Sequence changes in a minibinder against a Bacteroidota DUF5606 domain-containing protein

The target was a DUF5606 domain-containing protein from Bacteroidota.

Target sequence: MNLKDLVIVSGMPGVFRLVANRNNGLIVEDMDSGKRRFAPARVHQFTPLESITIFTEDEEGITLSEVFESMLSKLEGTPPPEPNSDNASLRKYFTEVAPSHDPERVRISDIRKILRWFHFLHARDLLQPEPDTPAGEEEE

Starting binder sequence: GFNNPNLVLFYEKKVRGAVLRAYFDRKERVYVGETHLFRESDGFAQTFYAYFPEAKTREEAIERLKEWAREKFHLKVN

Here is the predicted structure of the unmutated complex.
């Protein structure tokens, strides 16, 4: 799963693609219009999606990329619920796709955020798998 | 991306639940603040970045970093 250059911008709904850094902010791409927008540094803070790691019981962590890969692999058998689903359904789903997660630390509100990001990106065909095992099946 | 070779680290401070870092971006010539947040009350670790174009010195950038951490994340920073 390649989450490179996908960014959350505080105060702006959704997920954006980083186009360029500037000394006074970021230029990002709106995923619906395709238009570039300027996000001023004085107003916003920025979170790369690739920086997100879900806490696990063994304390190794599982990256958001790994969670999204699991969610994609299970679309047919265990479809992702809507983020506003009841708490029991959300926990049951997340336990299936990320069984190593720490249920004492990962709150329902965290699961809703992950589902909102997944639905946003999946609906826009932005969850692109990395090229199949380029290192493992690589040119040798 | 935020993972680029132009960022020169010059300050790091560990506090409860976070690591704060300050960088100078040699290409854009701007100070960048980083808060790597891993509080026990959070379900996931994540990293936030902010730019401090108003800071003109490393000392000003460090002060802005601490102010940002206190205001946005309610961290206890001296």
């Amino acid at each position: 799963m390649n989450l490179k250059d996908l960014v959350i911008v505080s105060g702006m709904p959704g997920v954006f693609r980083l186009v360029a850094n500037r000394n006074n902010g970021l230029i990002v791409e709106d995923m619906d219009s395709g238009k570039r927008r300027f996000a001023p540094a004085r107003v916003h803070q920025f979170t790369p999606l690739e920086s997100i790691t879900i806490f696990t019981e063994d304390e190794e962590g599982i990256t958001l990329s790994e969670v999204f890969e699991s969610m994609l692999s299970k679309l047919e058998g265990t479809p992702p619920p809507e983020p506003n689903s009841d708490n029991a359904s959300l926990r049951k789903y997340f336990t299936e796709v990320a069984p190593s997660h720490d249920p004492e630390r990962v709150r329902i509100s965290d699961i809703r955020k992950i589902l909102r990001w997944f639905h946003f990106l999946h609906a826009r065909d932005l969850l692109q798998p990395e090229p199949d095992t380029p290192a493992g099946e690589e040119e040798e | 991306g935020f993972n680029n070779p132009n960022l020169v680290l010059f300050y790091e401070k560990k506090v409860r639940g976070a690591v704060l870092r300050a960088y100078f971006d040699r290409k854009e010539r701007v100070y960048v603040g980083e808060t790597h947040l891993f509080r026990e009350s959070d379900g996931f670790a994540q990293t936030f970045y902010a730019y401090f174009p108003e800071a003109k010195t490393r000392e000003e950038a460090i002060e802005r970093l601490k102010e940002w951490a206190r205001e946005k994340f309610h961290l206890k920073v001296n």

All structures and outcomes described here were computed, and none was confirmed by experiment.

The first mutant combined A45L and F73Y. Binder A45, in a loop, shared a backbone hydrogen bond with target T53 and lay against target F55, while helical F73 only grazed target Q45. The mutant was likely a far poorer binder than the parent sequence, here the starting design. It yielded no reliable model of the complex. Leucine may have crowded the backbone pairing, although F73Y could also have been responsible.

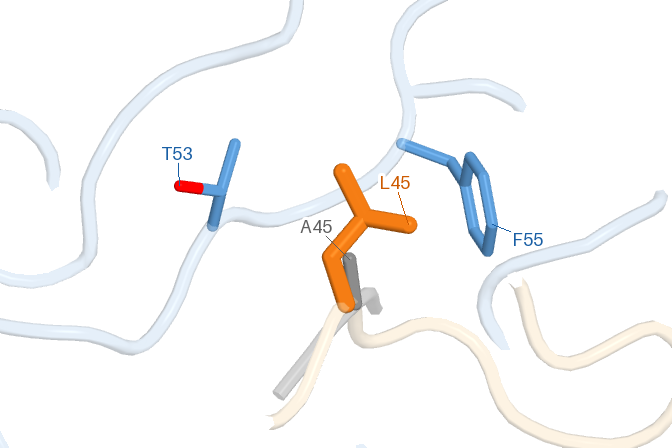
Binder change A45L near target T53 and F55, with the old side chain in gray, the new one in orange and target residues in blue. These views use one predicted model apiece and draw its polar contacts as dashes; the discussion ignores those that don't recur across predictions.

T35I and T47I altered two binder strands. T35 had no consistent target contact, and the backbone of T47 hydrogen-bonded to target S51. This variant was predicted to bind more favorably than the parent sequence, and both changes were carried forward. I47 kept the hydrogen bond and added packing against S51, while binder Q46 and P53 gained contacts with target I52 and A41, respectively. Isoleucine suits strands and offers more nonpolar surface than threonine, which may have helped. I35 remained out of steady contact, but the two changes were not assessed separately.

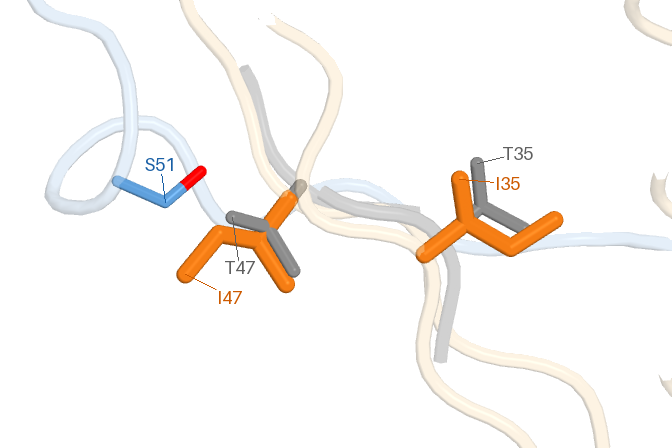
Binder changes T47I and T35I, shown with target S51.

R39N was paired with F48R. The loop backbone at binder R39 hydrogen-bonded to target R105, and F48, on a strand, rested against target Q45. With both introduced, the predicted interaction weakened sharply. R48 bonded to and packed against target T47, whereas N39 only brushed target F55 and R105. Binder F38 traded its packing on F55 for a backbone bond to R105, and binder D42 formed a salt bridge with target K113 but approached the like charge of D110. The recently gained Q46 and P53 contacts disappeared, suggesting an unfavorable shift across the interface.

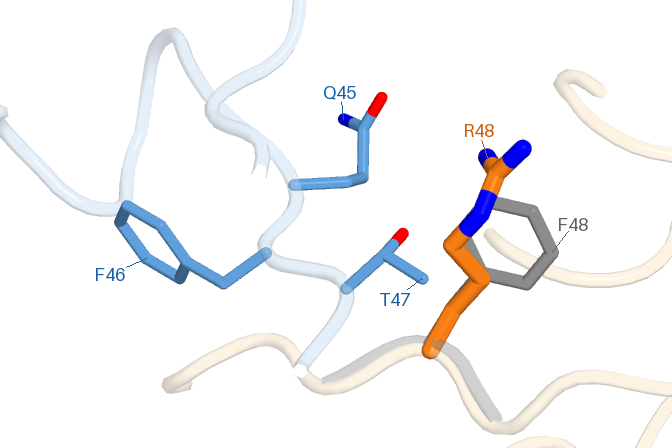
Binder change F48R beside target Q45, F46 and T47.

Another mutant carried V30S and E40L. Binder V30 packed from its strand against target N23, and loop residue E40 made a backbone hydrogen bond to target R105. Predicted affinity fell steeply, and no dependable binding arrangement emerged. Serine offers less packing surface than valine, and leucine put a nonpolar group into a charged loop, so either could have contributed.

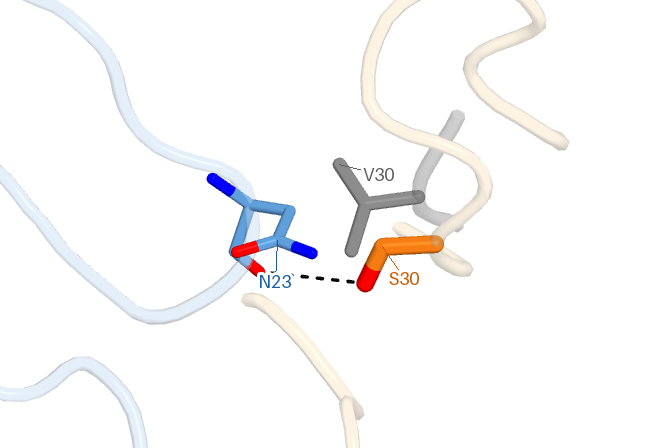
Binder change V30S next to target N23.

E40W was examined alone, replacing the same glutamate whose backbone bonded to target R105. The prediction was greatly reduced binding. The binder could not be placed on the target with confidence. Because the original bond involved the backbone, the bulky indole may have acted by distorting or crowding the loop.

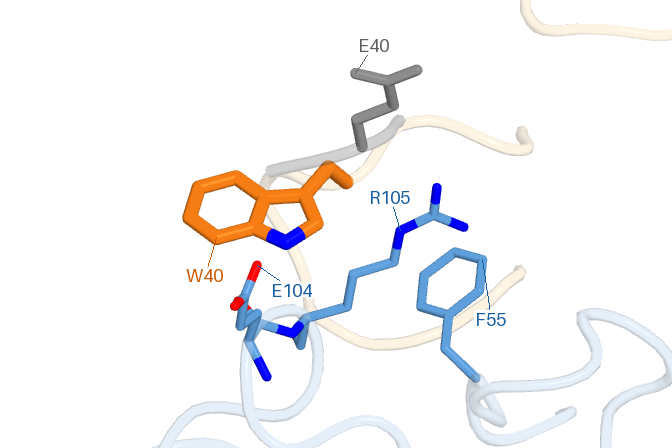
Binder change E40W with target F55, E104 and R105.

E40D shortened that glutamate, and the accompanying P53L replaced a binder loop proline that lay against target A41. This mutant was likely a much weaker binder than the parent sequence, and its position on the target was uncertain. Aspartate retained the charge but has different backbone preferences, while removing proline may have loosened a second loop. Their effects could not be separated.

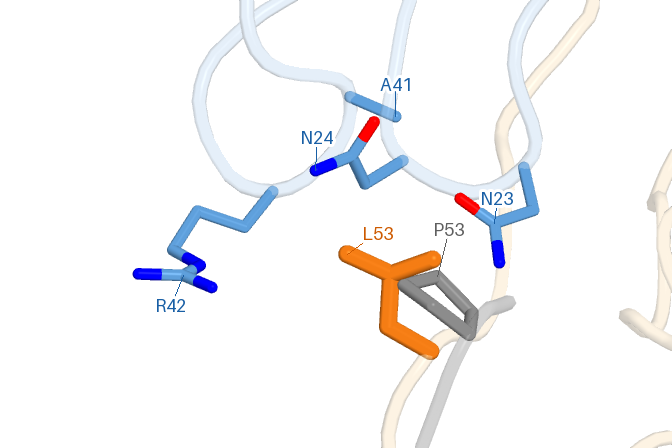
Binder change P53L among target N23, N24, A41 and R42.

F2M and E28I were introduced together. Binder F2, near the N-terminus, sat in a hydrophobic patch formed by target V7, L18, L26, F46 and P48, and loop residue E28 packed against target R22 and N23. The variant was computed to bind far less favorably than the parent sequence and gave no credible complex. Flexible methionine may have filled the patch less well than a rigid ring, and isoleucine may have been a poor match for the polar surface opposite position 28.

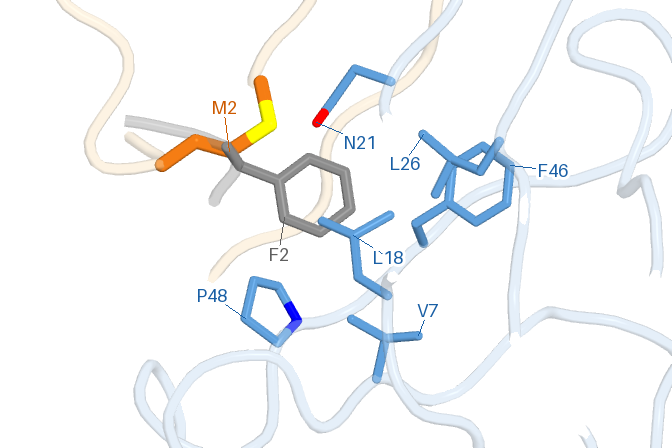
Binder change F2M, overlaid on the earlier design's pose, with target V7, L18, N21, L26, F46 and P48.

A45M was a single change to the binder alanine that paired with the backbone of target T53 and touched F55. Once it was introduced, the modelled interaction became much weaker. M45 preserved the backbone bond and packed against both target residues, and binder F44 reached target I114. However, binder F38 lost target F55, and binder Q46 lost target T47. Together with the A45L mutant, this suggested that a larger side chain here displaced neighboring contacts.

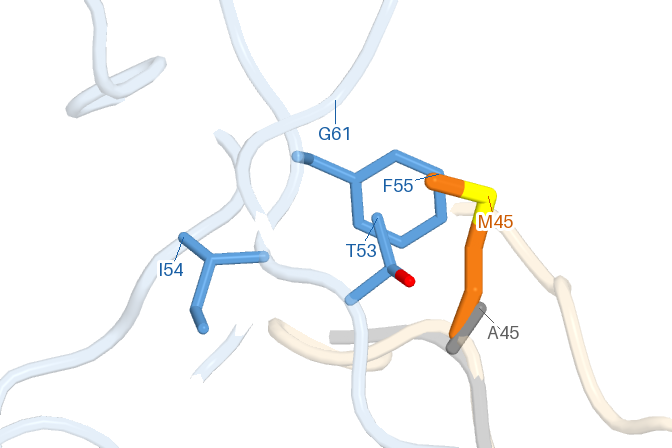
Binder change A45M near target T53, I54, F55 and G61.

E40D was also combined with F44S. Binder E40 bonded through its backbone to target R105, while F44 projected from the same loop against target I52, I54, D110, K113 and W117. Computed affinity dropped substantially, with no reliable structure for the complex. Serine could hardly fill the space of the phenyl ring, a plausible cause, although E40D had also been present in an earlier poorly performing mutant.

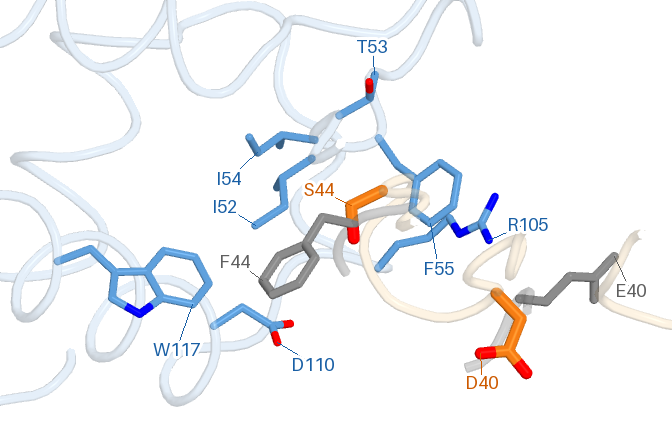
Binder changes F44S and E40D, overlaid on the earlier design's pose, with target I52, T53, I54, F55, R105, D110 and W117.

F2Y and Y49W enlarged two binder aromatics. F2 occupied the hydrophobic patch around target L18 and L26, and strand residue Y49 paired with the backbone of target F46 and packed against P48. The pair was predicted to reduce binding severely. Y2 retained only target P48, while W49 kept the backbone bond but lost its packing. Binder Q46 and P53 also lost their contacts with target I52 and A41. The added hydroxyl may have been unwelcome in the patch, or the larger indole may have fitted poorly beside it.

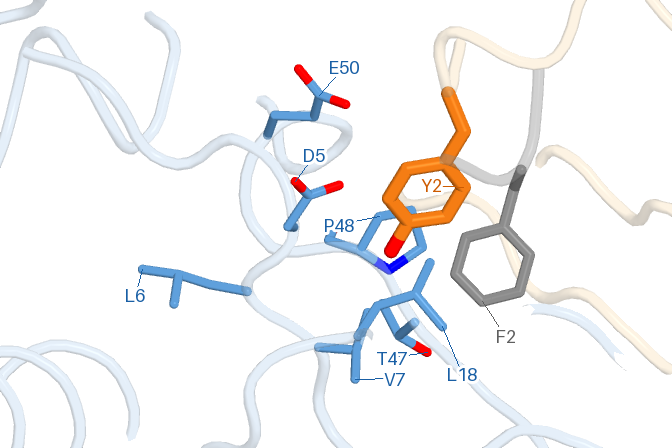
Binder change F2Y with target D5, L6, V7, L18, T47, P48 and E50.

E54M replaced a binder loop glutamate that packed against target R42 and formed a salt bridge with it. The mutant was likely a far poorer binder than the parent sequence. M54 made no lasting target contact, binder P53 left target A41, and binder S41 lost a backbone bond to target R107. The charge pair probably helped hold this edge of the interface in place, which a neutral methionine could not do.

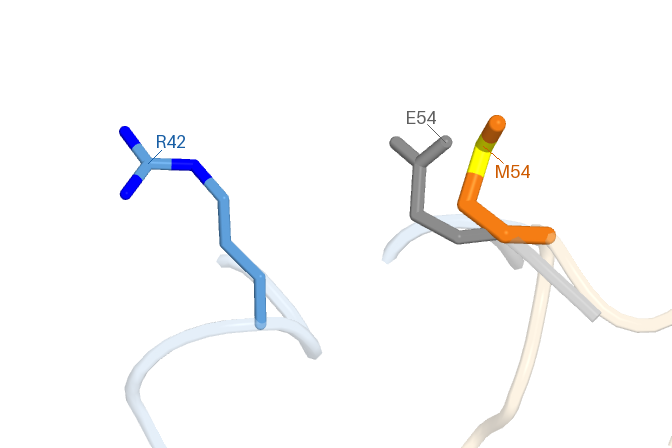
Binder change E54M opposite target R42.

F2M was next paired with F38D, altering the binder ring in the hydrophobic patch and a loop ring that lay against target F55. The variant was predicted to bind much less favorably than the parent sequence, and no trustworthy pose was obtained. Aspartate is a poor partner for a phenyl ring, but the simultaneous loss of F2 left the cause unresolved.

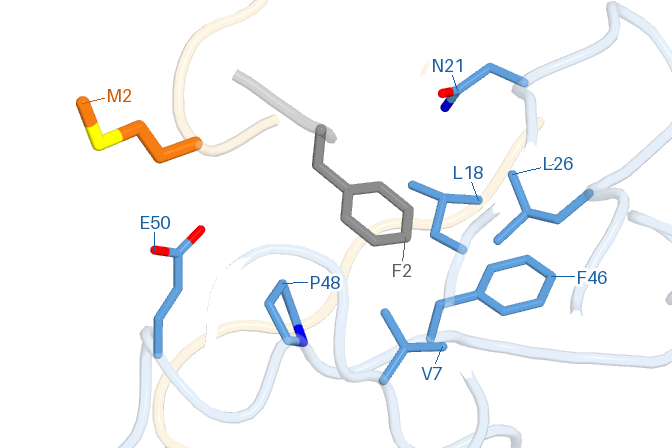
Binder change F2M, overlaid on the earlier design's pose, with target V7, L18, N21, L26, F46, P48 and E50.

E28G and I47S reduced the size of two binder side chains. E28 packed against target R22 and N23, and I47 both packed against and bonded to target S51. The predicted interaction weakened considerably. G28 only skimmed target N21 and N23, and S47 kept just the backbone bond. Binder F44 gained target I114, but the salt bridge from binder E54 to target R42 broke. Lost packing at either site may explain the decline.

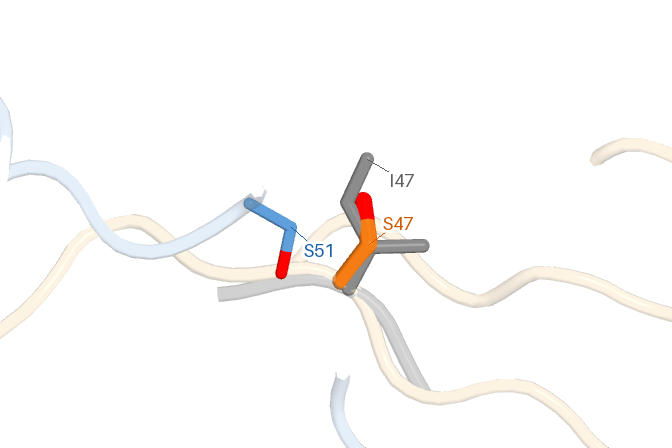
Binder change I47S beside target S51.

Y51L replaced a binder strand tyrosine that hydrogen-bonded to target N21 and packed against target L26, A41 and F46. Predicted affinity rose, and this mutant became the parent sequence. L51 packed against target G25 instead, the backbone of binder G1 took up a bond to N21, and binder F2 lost target P48. The contacts alone did not explain the gain, though the smaller leucine may have let the binder settle more comfortably.

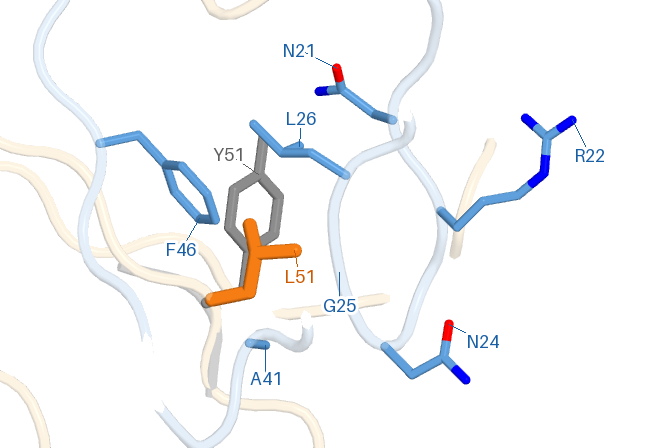
Binder change Y51L among target N21, R22, N24, G25, L26, A41 and F46.

F48R was then examined alone in the new parent sequence, where binder F48 still lay against target Q45. The prediction was essentially no effect on binding, and the change was not retained. R48 hydrogen-bonded to target Q45 and T47, so polar contacts apparently compensated for the lost ring packing. This pointed to R39N as the likelier cause of the earlier loss, although the parent sequences differed.

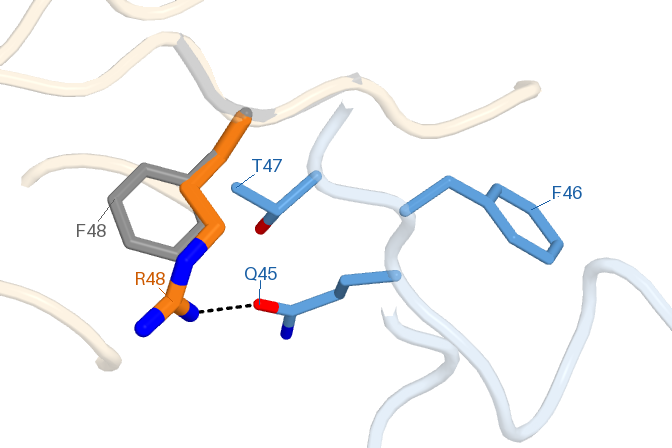
Binder change F48R with target Q45, F46 and T47.

G1L added a side chain to the first binder residue, whose backbone bonded to target N21. The mutant was likely on par with the parent sequence, which was kept. L1 packed against target L26 in place of that bond, and binder F2 regained target V7 and P48. The extra nonpolar contact may simply have offset the lost hydrogen bond.

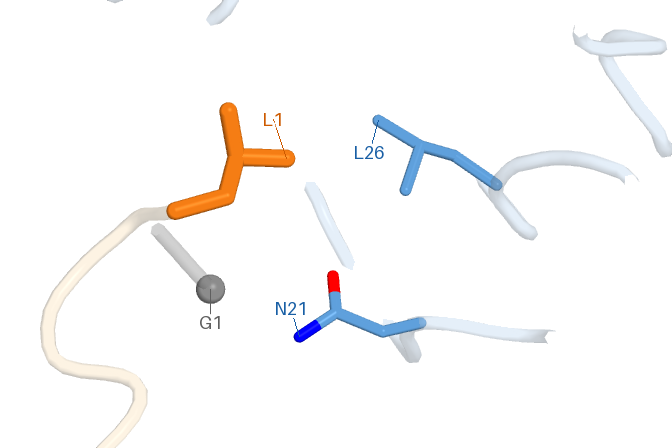
Binder change G1L, with the old binder overlaid on the new pose, near target N21 and L26.

E40S and D42N removed two negative charges from a binder loop. E40 had its backbone bond to target R105, and D42 lightly touched target F55 and R105. The variant was computed to bind about as favorably as the parent sequence and was not adopted. S40 only grazed R105 and N42 remained marginal, while binder F38 and I47 gained backbone bonds to target R105 and T47, respectively. In this background, position 40 evidently did not require a charge, and a small polar residue may have been easier to accommodate than the earlier replacements.

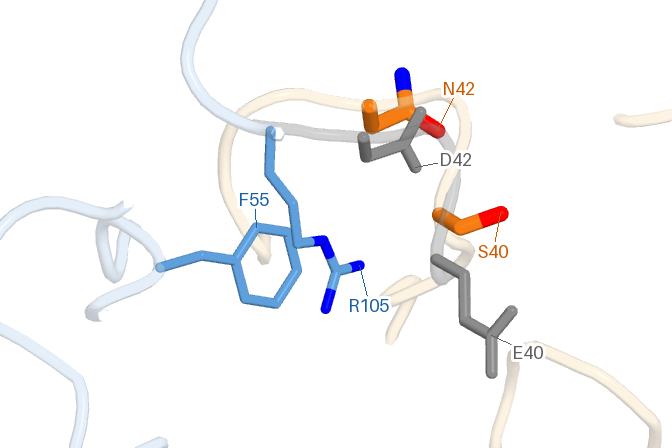
Binder changes D42N and E40S near target F55 and R105.

The best design carried T35I, T47I and Y51L. It was predicted to bind far better than the starting design, with a confidently modelled interface.

Final binder sequence: GFNNPNLVLFYEKKVRGAVLRAYFDRKERVYVGEIHLFRESDGFAQIFYALFPEAKTREEAIERLKEWAREKFHLKVN

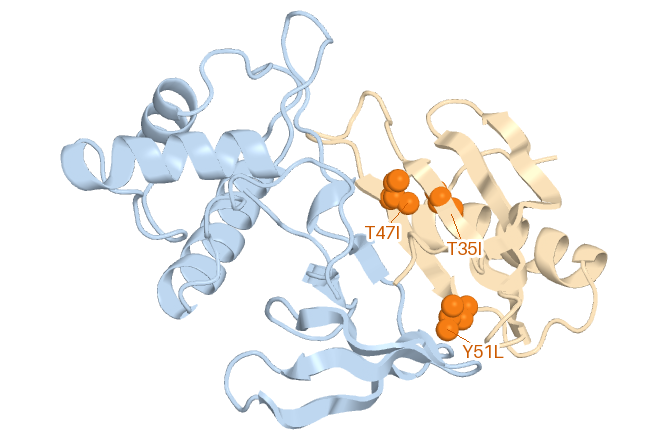
The whole final complex, with the target in pale blue, the binder in pale orange and side chains that differ from the start as orange spheres.

Overall, the predictions favored a binder whose residues 43 to 49 ran along the target, with backbone bonds from G43, A45, I47 and Y49 to target F55, T53, S51 and F46, respectively. Three phenylalanines added nonpolar packing, with binder F2 on target L18, L26 and F46, F44 on target I52, I54 and W117, and F38 on target F55, although these were only replaced in combined mutants. The preferred binder side chains were a small alanine at 45, isoleucine at 47, leucine rather than tyrosine at 51, and glutamate at 54, whose salt bridge to target R42 appeared important before Y51L was added. Binder positions 1 and 48 tolerated alternatives, as did 40 and 42 when both were small and polar. The predictions argued most directly against added bulk at 45, tryptophan at 40 and loss of the acid at 54, and more tentatively against replacing those three phenylalanines or disturbing binder E28, V30, R39, Y49 and P53.